# Substitutions in a minibinder against nicotinamide-nucleotide adenylyltransferase

The target is nicotinamide-nucleotide adenylyltransferase from Candidatus Micrarchaeota.

Target sequence: MKRALFIGRFQPFHHGHYYAIKKLMKKHDEVVVVIGSSEDGFTTENPFTCGERIEMMRLCFNKGDLAKVVIIPVPDVNDNRIWVDHLYMHIPPIDIESVYSNNALVKMLFSKHGILVKAVDYYDRGPKEGTNIRKLMGEGNREWVKHVPKEVAKYLDLIEAEQRIKKIVRMGGRHV

Starting binder sequence: QSLFDFFDYEVDDETFFKKLEEWLKEHGISKEEFFESLDNDEILDFFRYLFGDDFYEEYQRRRR

Predicted starting complex, target first:
Amino acid sequence: MKRALFIGRFQPFHHGHYYAIKKLMKKHDEVVVVIGSSEDGFTTENPFTCGERIEMMRLCFNKGDLAKVVIIPVPDVNDNRIWVDHLYMHIPPIDIESVYSNNALVKMLFSKHGILVKAVDYYDRGPKEGTNIRKLMGEGNREWVKHVPKEVAKYLDLIEAEQRIKKIVRMGGRHV
Amino acid sequence: QSLFDFFDYEVDDETFFKKLEEWLKEHGISKEEFFESLDNDEILDFFRYLFGDDFYEEYQRRRR
Repeated sequence: MKRALFIGRFQPFHHGHYYAIKKLMKKHDEVVVVIGSSEDGFTTENPFTCGERIEMMRLCFNKGDLAKVVIIPVPDVNDNRIWVDHLYMHIPPIDIESVYSNNALVKMLFSKHGILVKAVDYYDRGPKEGTNIRKLMGEGNREWVKHVPKEVAKYLDLIEAEQRIKKIVRMGGRHV
Repeated sequence: QSLFDFFDYEVDDETFFKKLEEWLKEHGISKEEFFESLDNDEILDFFRYLFGDDFYEEYQRRRR
């Protein structure tokens, strides 16, 4: 068994995430996808619940691909020194061959354990892609639709994602 | 506190490790010492070096 570990928040699930998982499926028997901050939702930085993020992800893959994807929610812990151990308490730990994340903090925390966190190179993205998508949603700017799979865009409209983010911003008054 | 609510910031492997080596050298911190502590202030200072002052200003806006 060859497993890849792919770690993100998926707020929301976007093209970069989709292509990363597809790429890892070509090189591994299973991709263990960790959803971080799994207990958060309806906040400025985490507007979508873990359940909603799982649903967005599953909508993008056919049944054959879904058989290769293990989705594991992991709640936050506020101690950088134990974060990797905490993560490993939640995932299927056997046969993890490689760890993938483009997230700088994840790279940092795994480096303590001598585990190289590899970037998955995505086409046509800049830093803070999730932040940019959420910002566009808060502005009512439909350009965000181009940055997510069509299945995710339909789902985000179904749950009224733009209205949710605008409401969160009005109540917080700071940012999206 | 946890930094995870903040993290959409991404970086490629080459840039990350190159910048980390530079930052450690400039601050006289060994790699072993840095990773043993994983101190939030040191991590934030490194991320400021890596992503620029706009990162730090955005982080300050998000703190409670």

All structures and binding changes described here are predictions of a computational model, not experimental observations.

## V11S

V11S is predicted to weaken binding greatly. In the starting binder, the loop residue Val11 packs against target Ala104 and Lys107 and forms a backbone hydrogen bond with Asn102. The candidate cannot be placed reliably on the target. Serine can form the same backbone bond, so the loss of valine's nonpolar surface is the likelier cause.

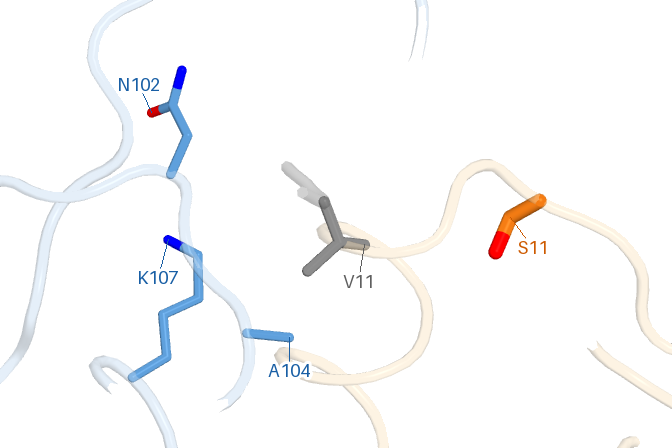
V11S overlaid on the parent pose, with the old side chain in gray, the new in orange, and target Asn102, Ala104 and Lys107 in blue. Each close-up shows one of several predicted models, with close polar atoms joined by dashes; only those that persist from model to model count as bonds in the text.

## Y9Q/S37W/E58Q

Y9Q/S37W/E58Q is a much poorer predicted binder. In the parent sequence, Tyr9 lies against target Lys128 and bonds to the Ala104 backbone, Glu58 forms a salt bridge with Lys128, and Ser37 only grazes target Arg81. No dependable complex emerges. Changing both partners of Lys128 may be responsible, although the bulky tryptophan cannot be excluded.

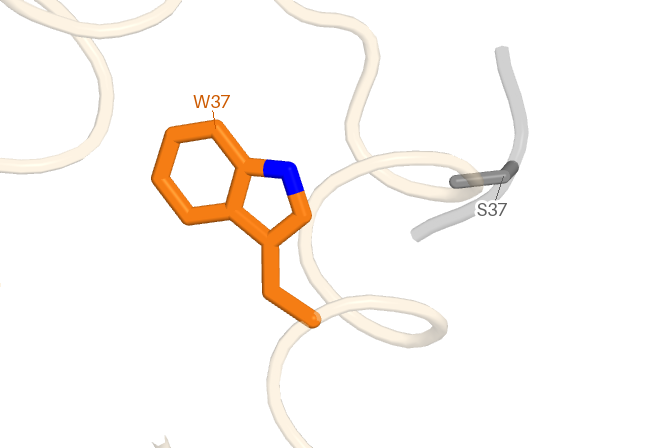
S37W overlaid on the parent pose, with no target residue near enough to draw.

## E10Y/F46M/R62K

E10Y/F46M/R62K is predicted to be severely damaging. Binder Glu10 and Arg62 originally form salt bridges with target Arg125 and Glu45, respectively, while binder Phe46 rests on target Met108. The substitutions remove a negative charge, replace a rigid ring with a flexible chain and shorten a basic residue. The resulting pose is too uncertain to show which matters.

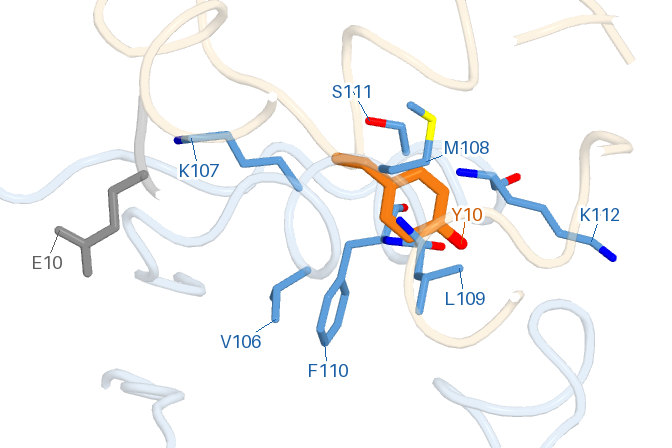
E10Y overlaid on the parent pose, with target residues Val106 through Lys112.

## L3S/D13K/F34N

L3S/D13K/F34N is predicted to weaken binding sharply, and its placement is unreliable. Binder Leu3 and Phe34, which cover target Leu105 and Met108, both become polar. Binder Asp13, which pairs with target Lys107, reverses its charge. Lost hydrophobic packing and repulsion between lysines are both plausible causes. The starting design remains the parent sequence.

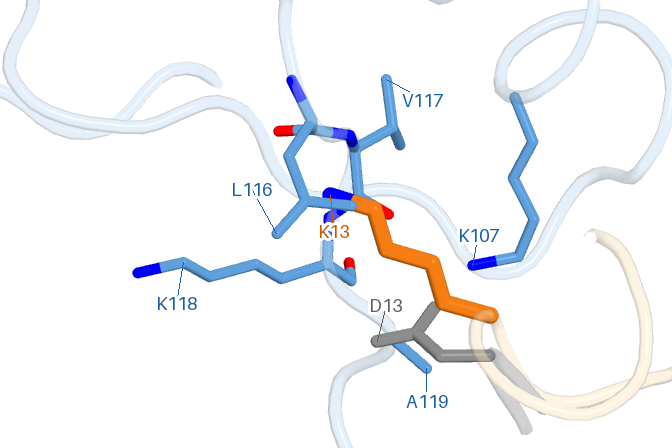
D13K overlaid on the parent pose, with target Lys107 and Leu116 through Ala119.

## D13N

D13N is predicted to strengthen binding greatly and becomes the parent sequence. In the binder's first helix, Asp13 forms a salt bridge with target Lys107, packs against Lys118 and Ala119, and bonds to the Ala119 backbone. Asn13 instead hydrogen-bonds to Lys107 and the backbone of target Val117. An amide both donates and accepts hydrogen bonds, which may suit this exposed backbone better than a carboxylate does.

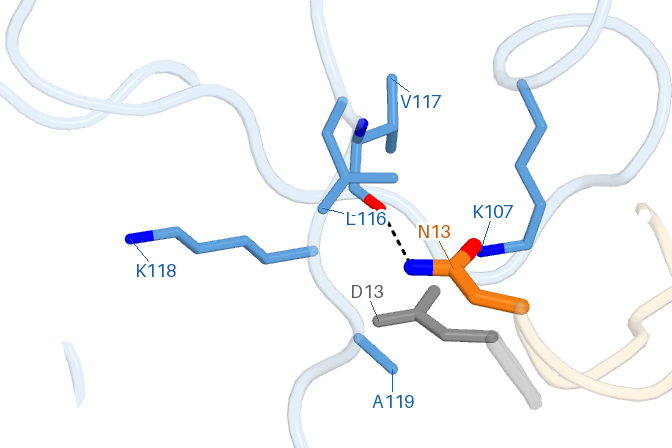
D13N with target Lys107, Leu116, Val117, Lys118 and Ala119.

## L3M/F7E/F35Y

L3M/F7E/F35Y is a much better predicted binder, and all three substitutions are carried forward. In the binder's N-terminal loop, Phe7 packs against target Arg9, Asn103 and Val106. Glu7 keeps the first two contacts and adds a salt bridge to Arg9 and a hydrogen bond to its backbone.

In the second helix, Tyr35 gains a hydrogen bond to target Ser111 but gives up packing with Met108 and a backbone bond to Lys112. Binder Met3 touches target Leu105, as leucine did. The new polar interactions probably contribute, but none is tested alone here.

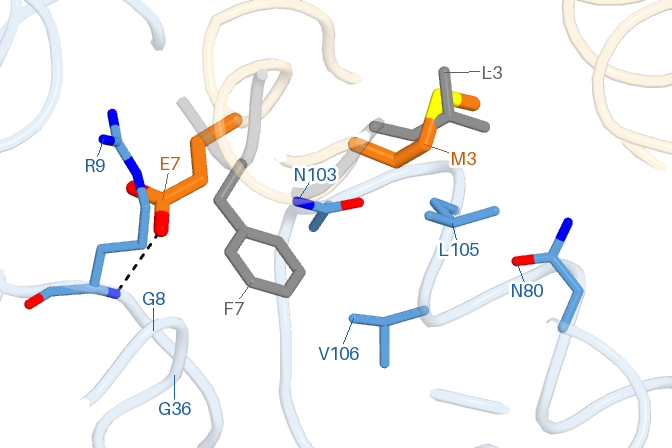
F7E and L3M with target residues including Arg9, Asn103, Leu105 and Val106.

## L20W/F47I/R64N

L20W/F47I/R64N is predicted to be highly damaging. Phe47, in the binder's third helix, covers target Ala104 and Leu105, whereas Ile47 makes no lasting contact. Binder position 20 meets target Met108 as either residue, and position 64 loses only a marginal contact with target Arg174. Isoleucine may lack the necessary reach, or tryptophan may crowd the binder's core.

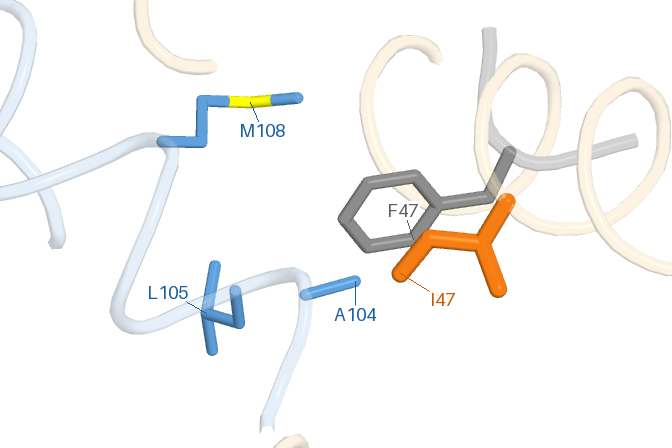
F47I with target Ala104, Leu105 and Met108.

## E7D/E10D/L38K

E7D/E10D/L38K is predicted to weaken binding substantially. The binder's loop residue Leu38 sits among target Asn80, Arg81, Leu109 and Lys112, with a backbone bond to Asn80. Lys38 retains only Arg81, bringing two positive charges together, which is a likely penalty. The shorter binder residues Asp7 and Asp10 also lose hydrogen bonds to the target's Arg9 backbone and Asn102, although the Arg9 salt bridge survives.

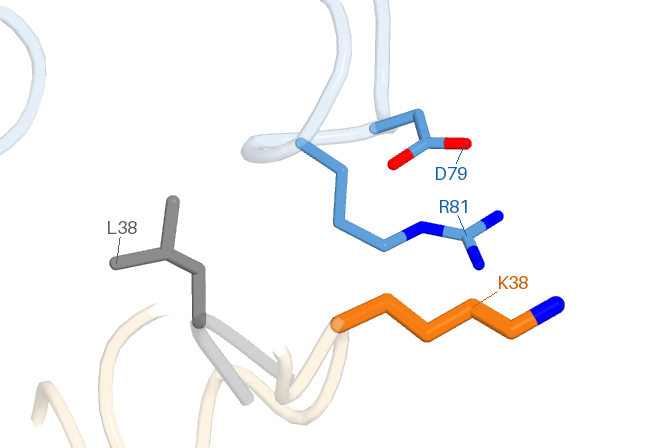
L38K with target Asp79 and Arg81, the parent binder overlaid on the candidate's pose.

## F16H

F16H yields a far poorer predicted binder. Phe16, in the binder's first helix, lies against target Lys107 and Met108, and with histidine no credible bound arrangement is found. The polar imidazole is probably a poor match for methionine and the aliphatic stem of lysine.

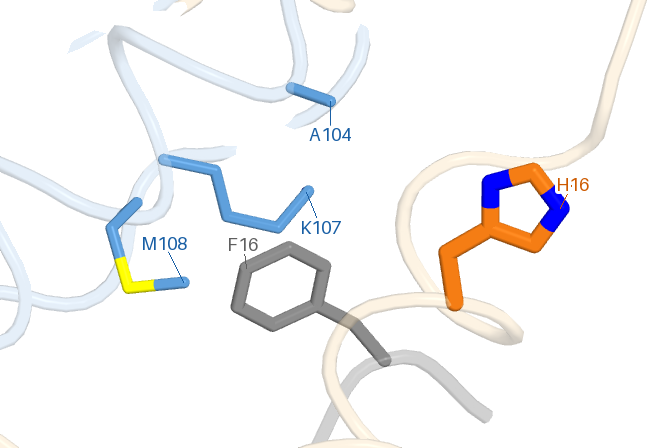
F16H overlaid on the parent pose, with target Ala104, Lys107 and Met108.

## Q1I/F4A/D39S

Q1I/F4A/D39S is predicted to be advantageous and becomes the parent sequence. Binder Ile1 packs against target Leu105, whereas Gln1 had no stable partner. Binder Phe4 contacted target Ile7, Arg9, Trp83 and Val106, while the smaller Ala4 meets Arg9 and Glu45. Binder Ser39 only brushes target Asn80.

Meanwhile, binder Met3 leaves Leu105 for target Ile7, Gly8 and Arg9. Removing the ring apparently makes room for methionine as isoleucine takes over Leu105, although the gain cannot be assigned to one substitution.

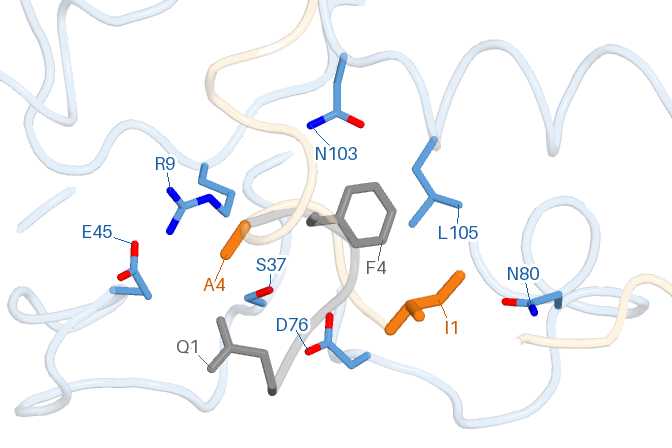
F4A and Q1I with target residues including Arg9, Glu45 and Leu105.

## F6V/F16L/S37E

F6V/F16L/S37E is predicted to weaken binding severely, leaving no trustworthy pose. In the parent sequence, Phe6 covers target Leu105, Phe16 meets target Lys107 and Met108, and Ser37 lies at the edge of target Arg81. Two rings are removed and a charge is added at once, so this candidate alone cannot identify the cause.

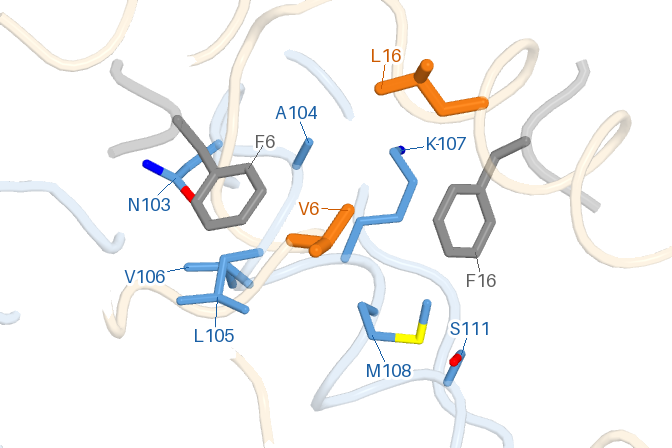
F6V and F16L overlaid on the parent pose, with target residues including Leu105, Lys107 and Met108.

## E7I

E7I is predicted to be damaging. Binder Glu7 now forms salt bridges with target Arg9 and Arg134 and a hydrogen bond with Thr131, whereas Ile7 scarcely reaches target Asn103. This single substitution suggests that the carboxylate's interactions outweigh any repulsion from nearby target Glu45.

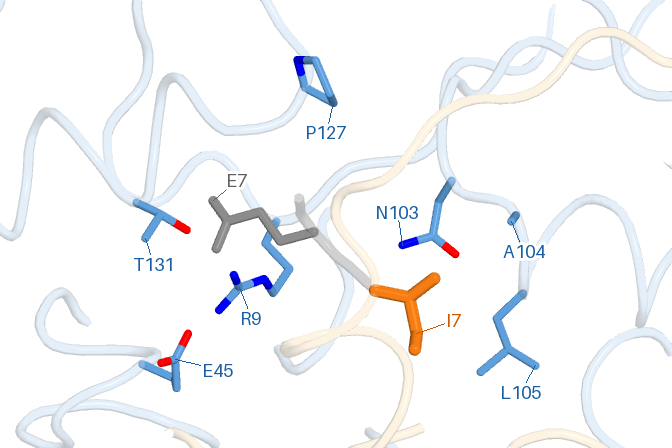
E7I with target residues including Arg9, Glu45, Asn103 and Thr131.

## F6M/Y9F/F51Q

F6M/Y9F/F51Q is a poorer predicted binder. Binder Met6 preserves the contact with target Leu105, and position 9 stays peripheral, but Gln51 loses the packing of Phe51 against target Ala104. Binder Glu7 also parts from target Thr131 and Arg134. Either loss could account for the result.

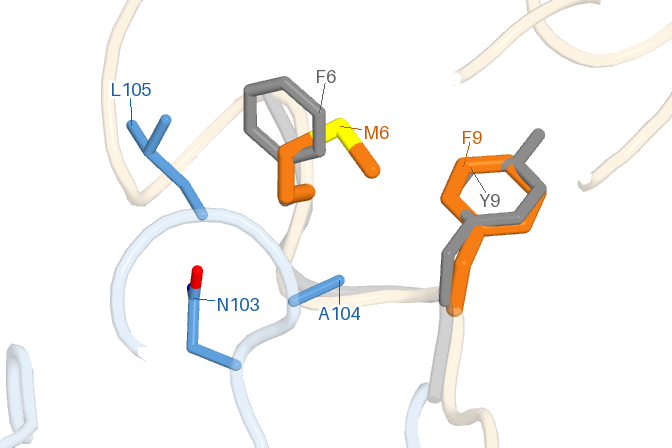
F6M and Y9F with target Asn103, Ala104 and Leu105.

## A4F/H27N/Y35L

A4F/H27N/Y35L is predicted to weaken binding. Binder Leu35 stays against target Lys112 but lacks tyrosine's packing and hydrogen bond with Ser111. The restored binder Phe4 reaches only target Arg9 and Glu45, as alanine does, and position 27 remains off the interface. The lost Ser111 interaction may matter, as may the separation of binder Glu7 from target Thr131 and Arg134.

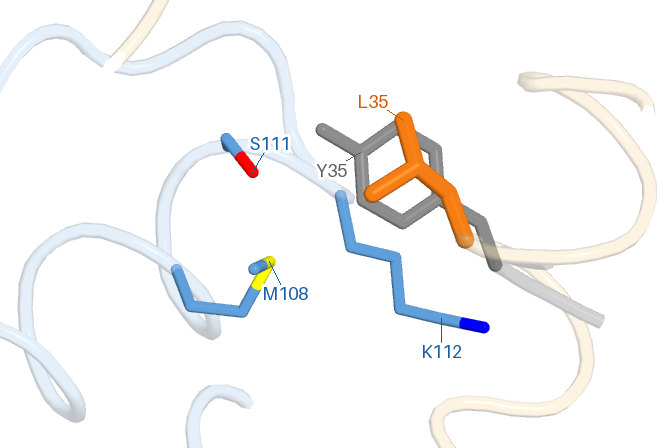
Y35L with target Met108, Ser111 and Lys112.

## E36A

E36A is predicted to be tolerated, with essentially no change, and is not carried forward. In the binder's second helix, both glutamate and alanine only skim target Arg81, so this side chain probably contributes little to the interface.

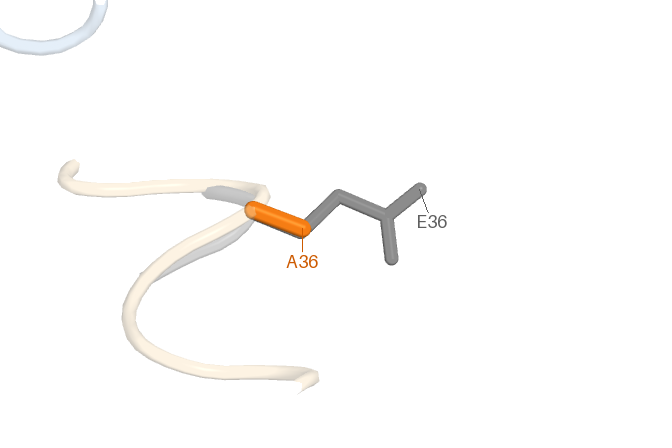
E36A, with no target residue near enough to draw.

## L20I/F34I/Y35I

L20I/F34I/Y35I is predicted to be very damaging. Binder Ile20 packs more closely against target Met108, but Ile34 loses the contact that Phe34 made there, and Ile35 keeps target Lys112 while losing Ser111. Binder Leu38 also loses packing with target Asn80, Arg81 and Lys112. Adjacent β-branched residues, shorter than the rings they replace, may unsettle the second helix and the following loop.

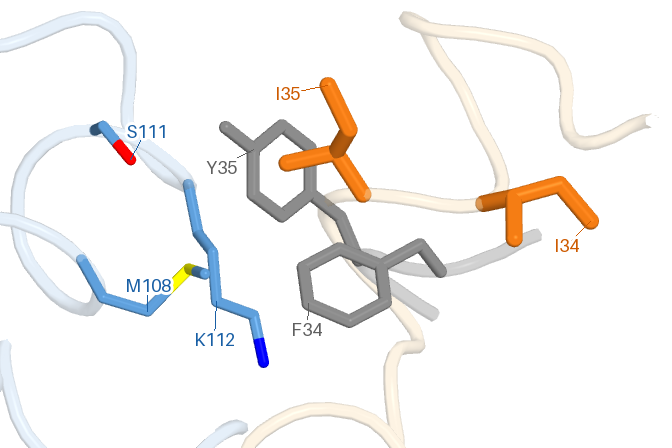
Y35I and F34I with target Met108, Ser111 and Lys112.

## F16L

F16L leaves predicted binding about the same, and the parent sequence is kept. Binder Leu16 retains target Lys107 but loses Met108, against which binder Leu20 now packs. Taken with F16H, this suggests that position 16 needs hydrophobicity more than aromaticity. It also implies that the damage from F6V/F16L/S37E arises from the other substitutions or from the combination.

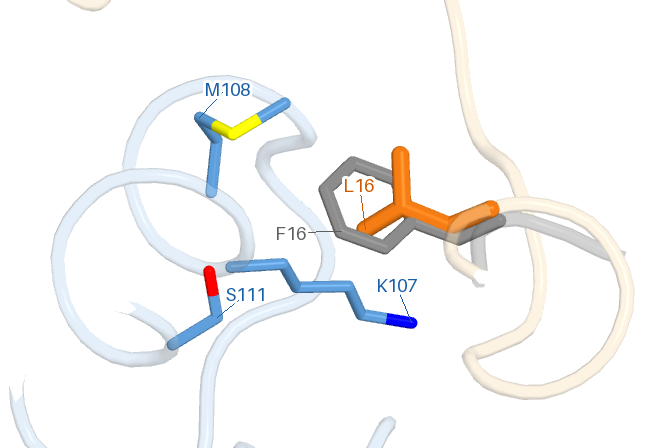
F16L with target Lys107, Met108 and Ser111.

## I1F/M3R/F17N

I1F/M3R/F17N is a much poorer predicted binder. Binder Met3 fits among target Ile7, Gly8, Arg9, Asn103 and Val106. Arg3 trades that packing for contact with target Trp83 and a hydrogen bond to the Gly8 backbone. Binder Asn17 loses the contacts of Phe17 with target Ser111 and Leu116, while Phe1 stays on target Leu105. Both polar replacements may be costly, and binder Glu7 again loses target Thr131 and Arg134.

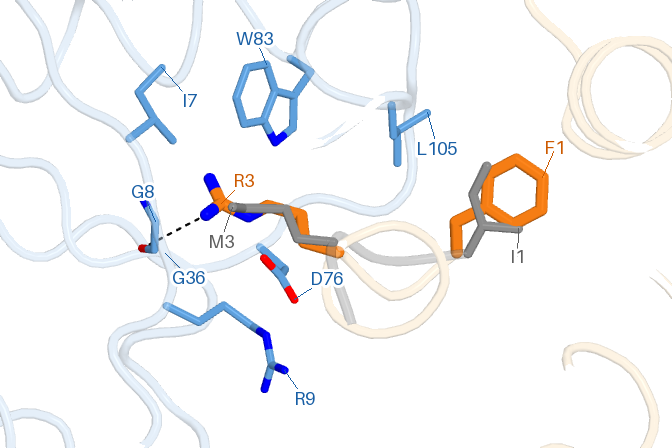
M3R and I1F with target residues including Ile7, Gly8, Arg9, Trp83 and Leu105.

## Q1I/L3M/F4A/F7E/D13N/F35Y/D39S

The best design overall combines D13N, L3M/F7E/F35Y and Q1I/F4A/D39S. It is a far better predicted binder than the starting design, and its interface is modelled with confidence.

Final binder sequence: ISMADFEDYEVDNETFFKKLEEWLKEHGISKEEFYESLSNDEILDFFRYLFGDDFYEEYQRRRR

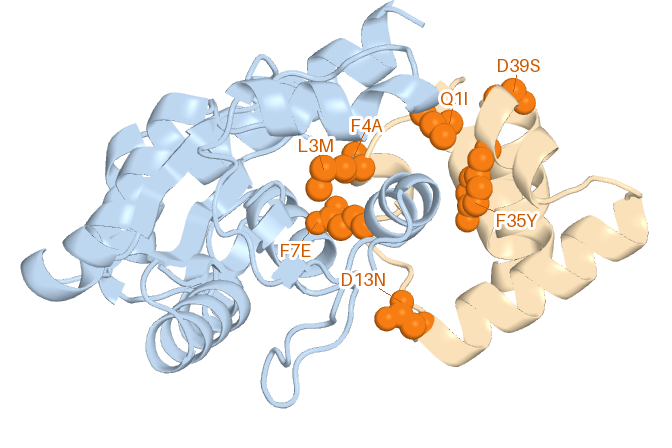
The final complex, with the target in pale blue, the binder in pale orange and side chains that differ from the start as orange spheres.

The predictions favor broad hydrophobic coverage of the target helix bearing Ala104, Leu105 and Met108, supplied by binder Ile1, Phe6, Phe16, Phe34, Leu38, Ile43, Phe46, Phe47 and Phe51. Single substitutions support valine over serine at binder position 11, and phenylalanine or leucine over histidine at 16. They also support two polar anchors: asparagine at 13, facing target Lys107 and the Val117 backbone, and glutamate at 7, facing target Arg9, Thr131 and Arg134.

Less directly, combined substitutions favor methionine at binder position 3 beside a small residue at 4, phenylalanine at 17, and tyrosine at 35 against target Ser111. The predictions argue against polar replacements at the hydrophobic contacts, isoleucine in place of the rings at 34, 35 and 47, and positive charge at 3, 13 or 38, near target Arg9, Lys107 and Arg81, respectively.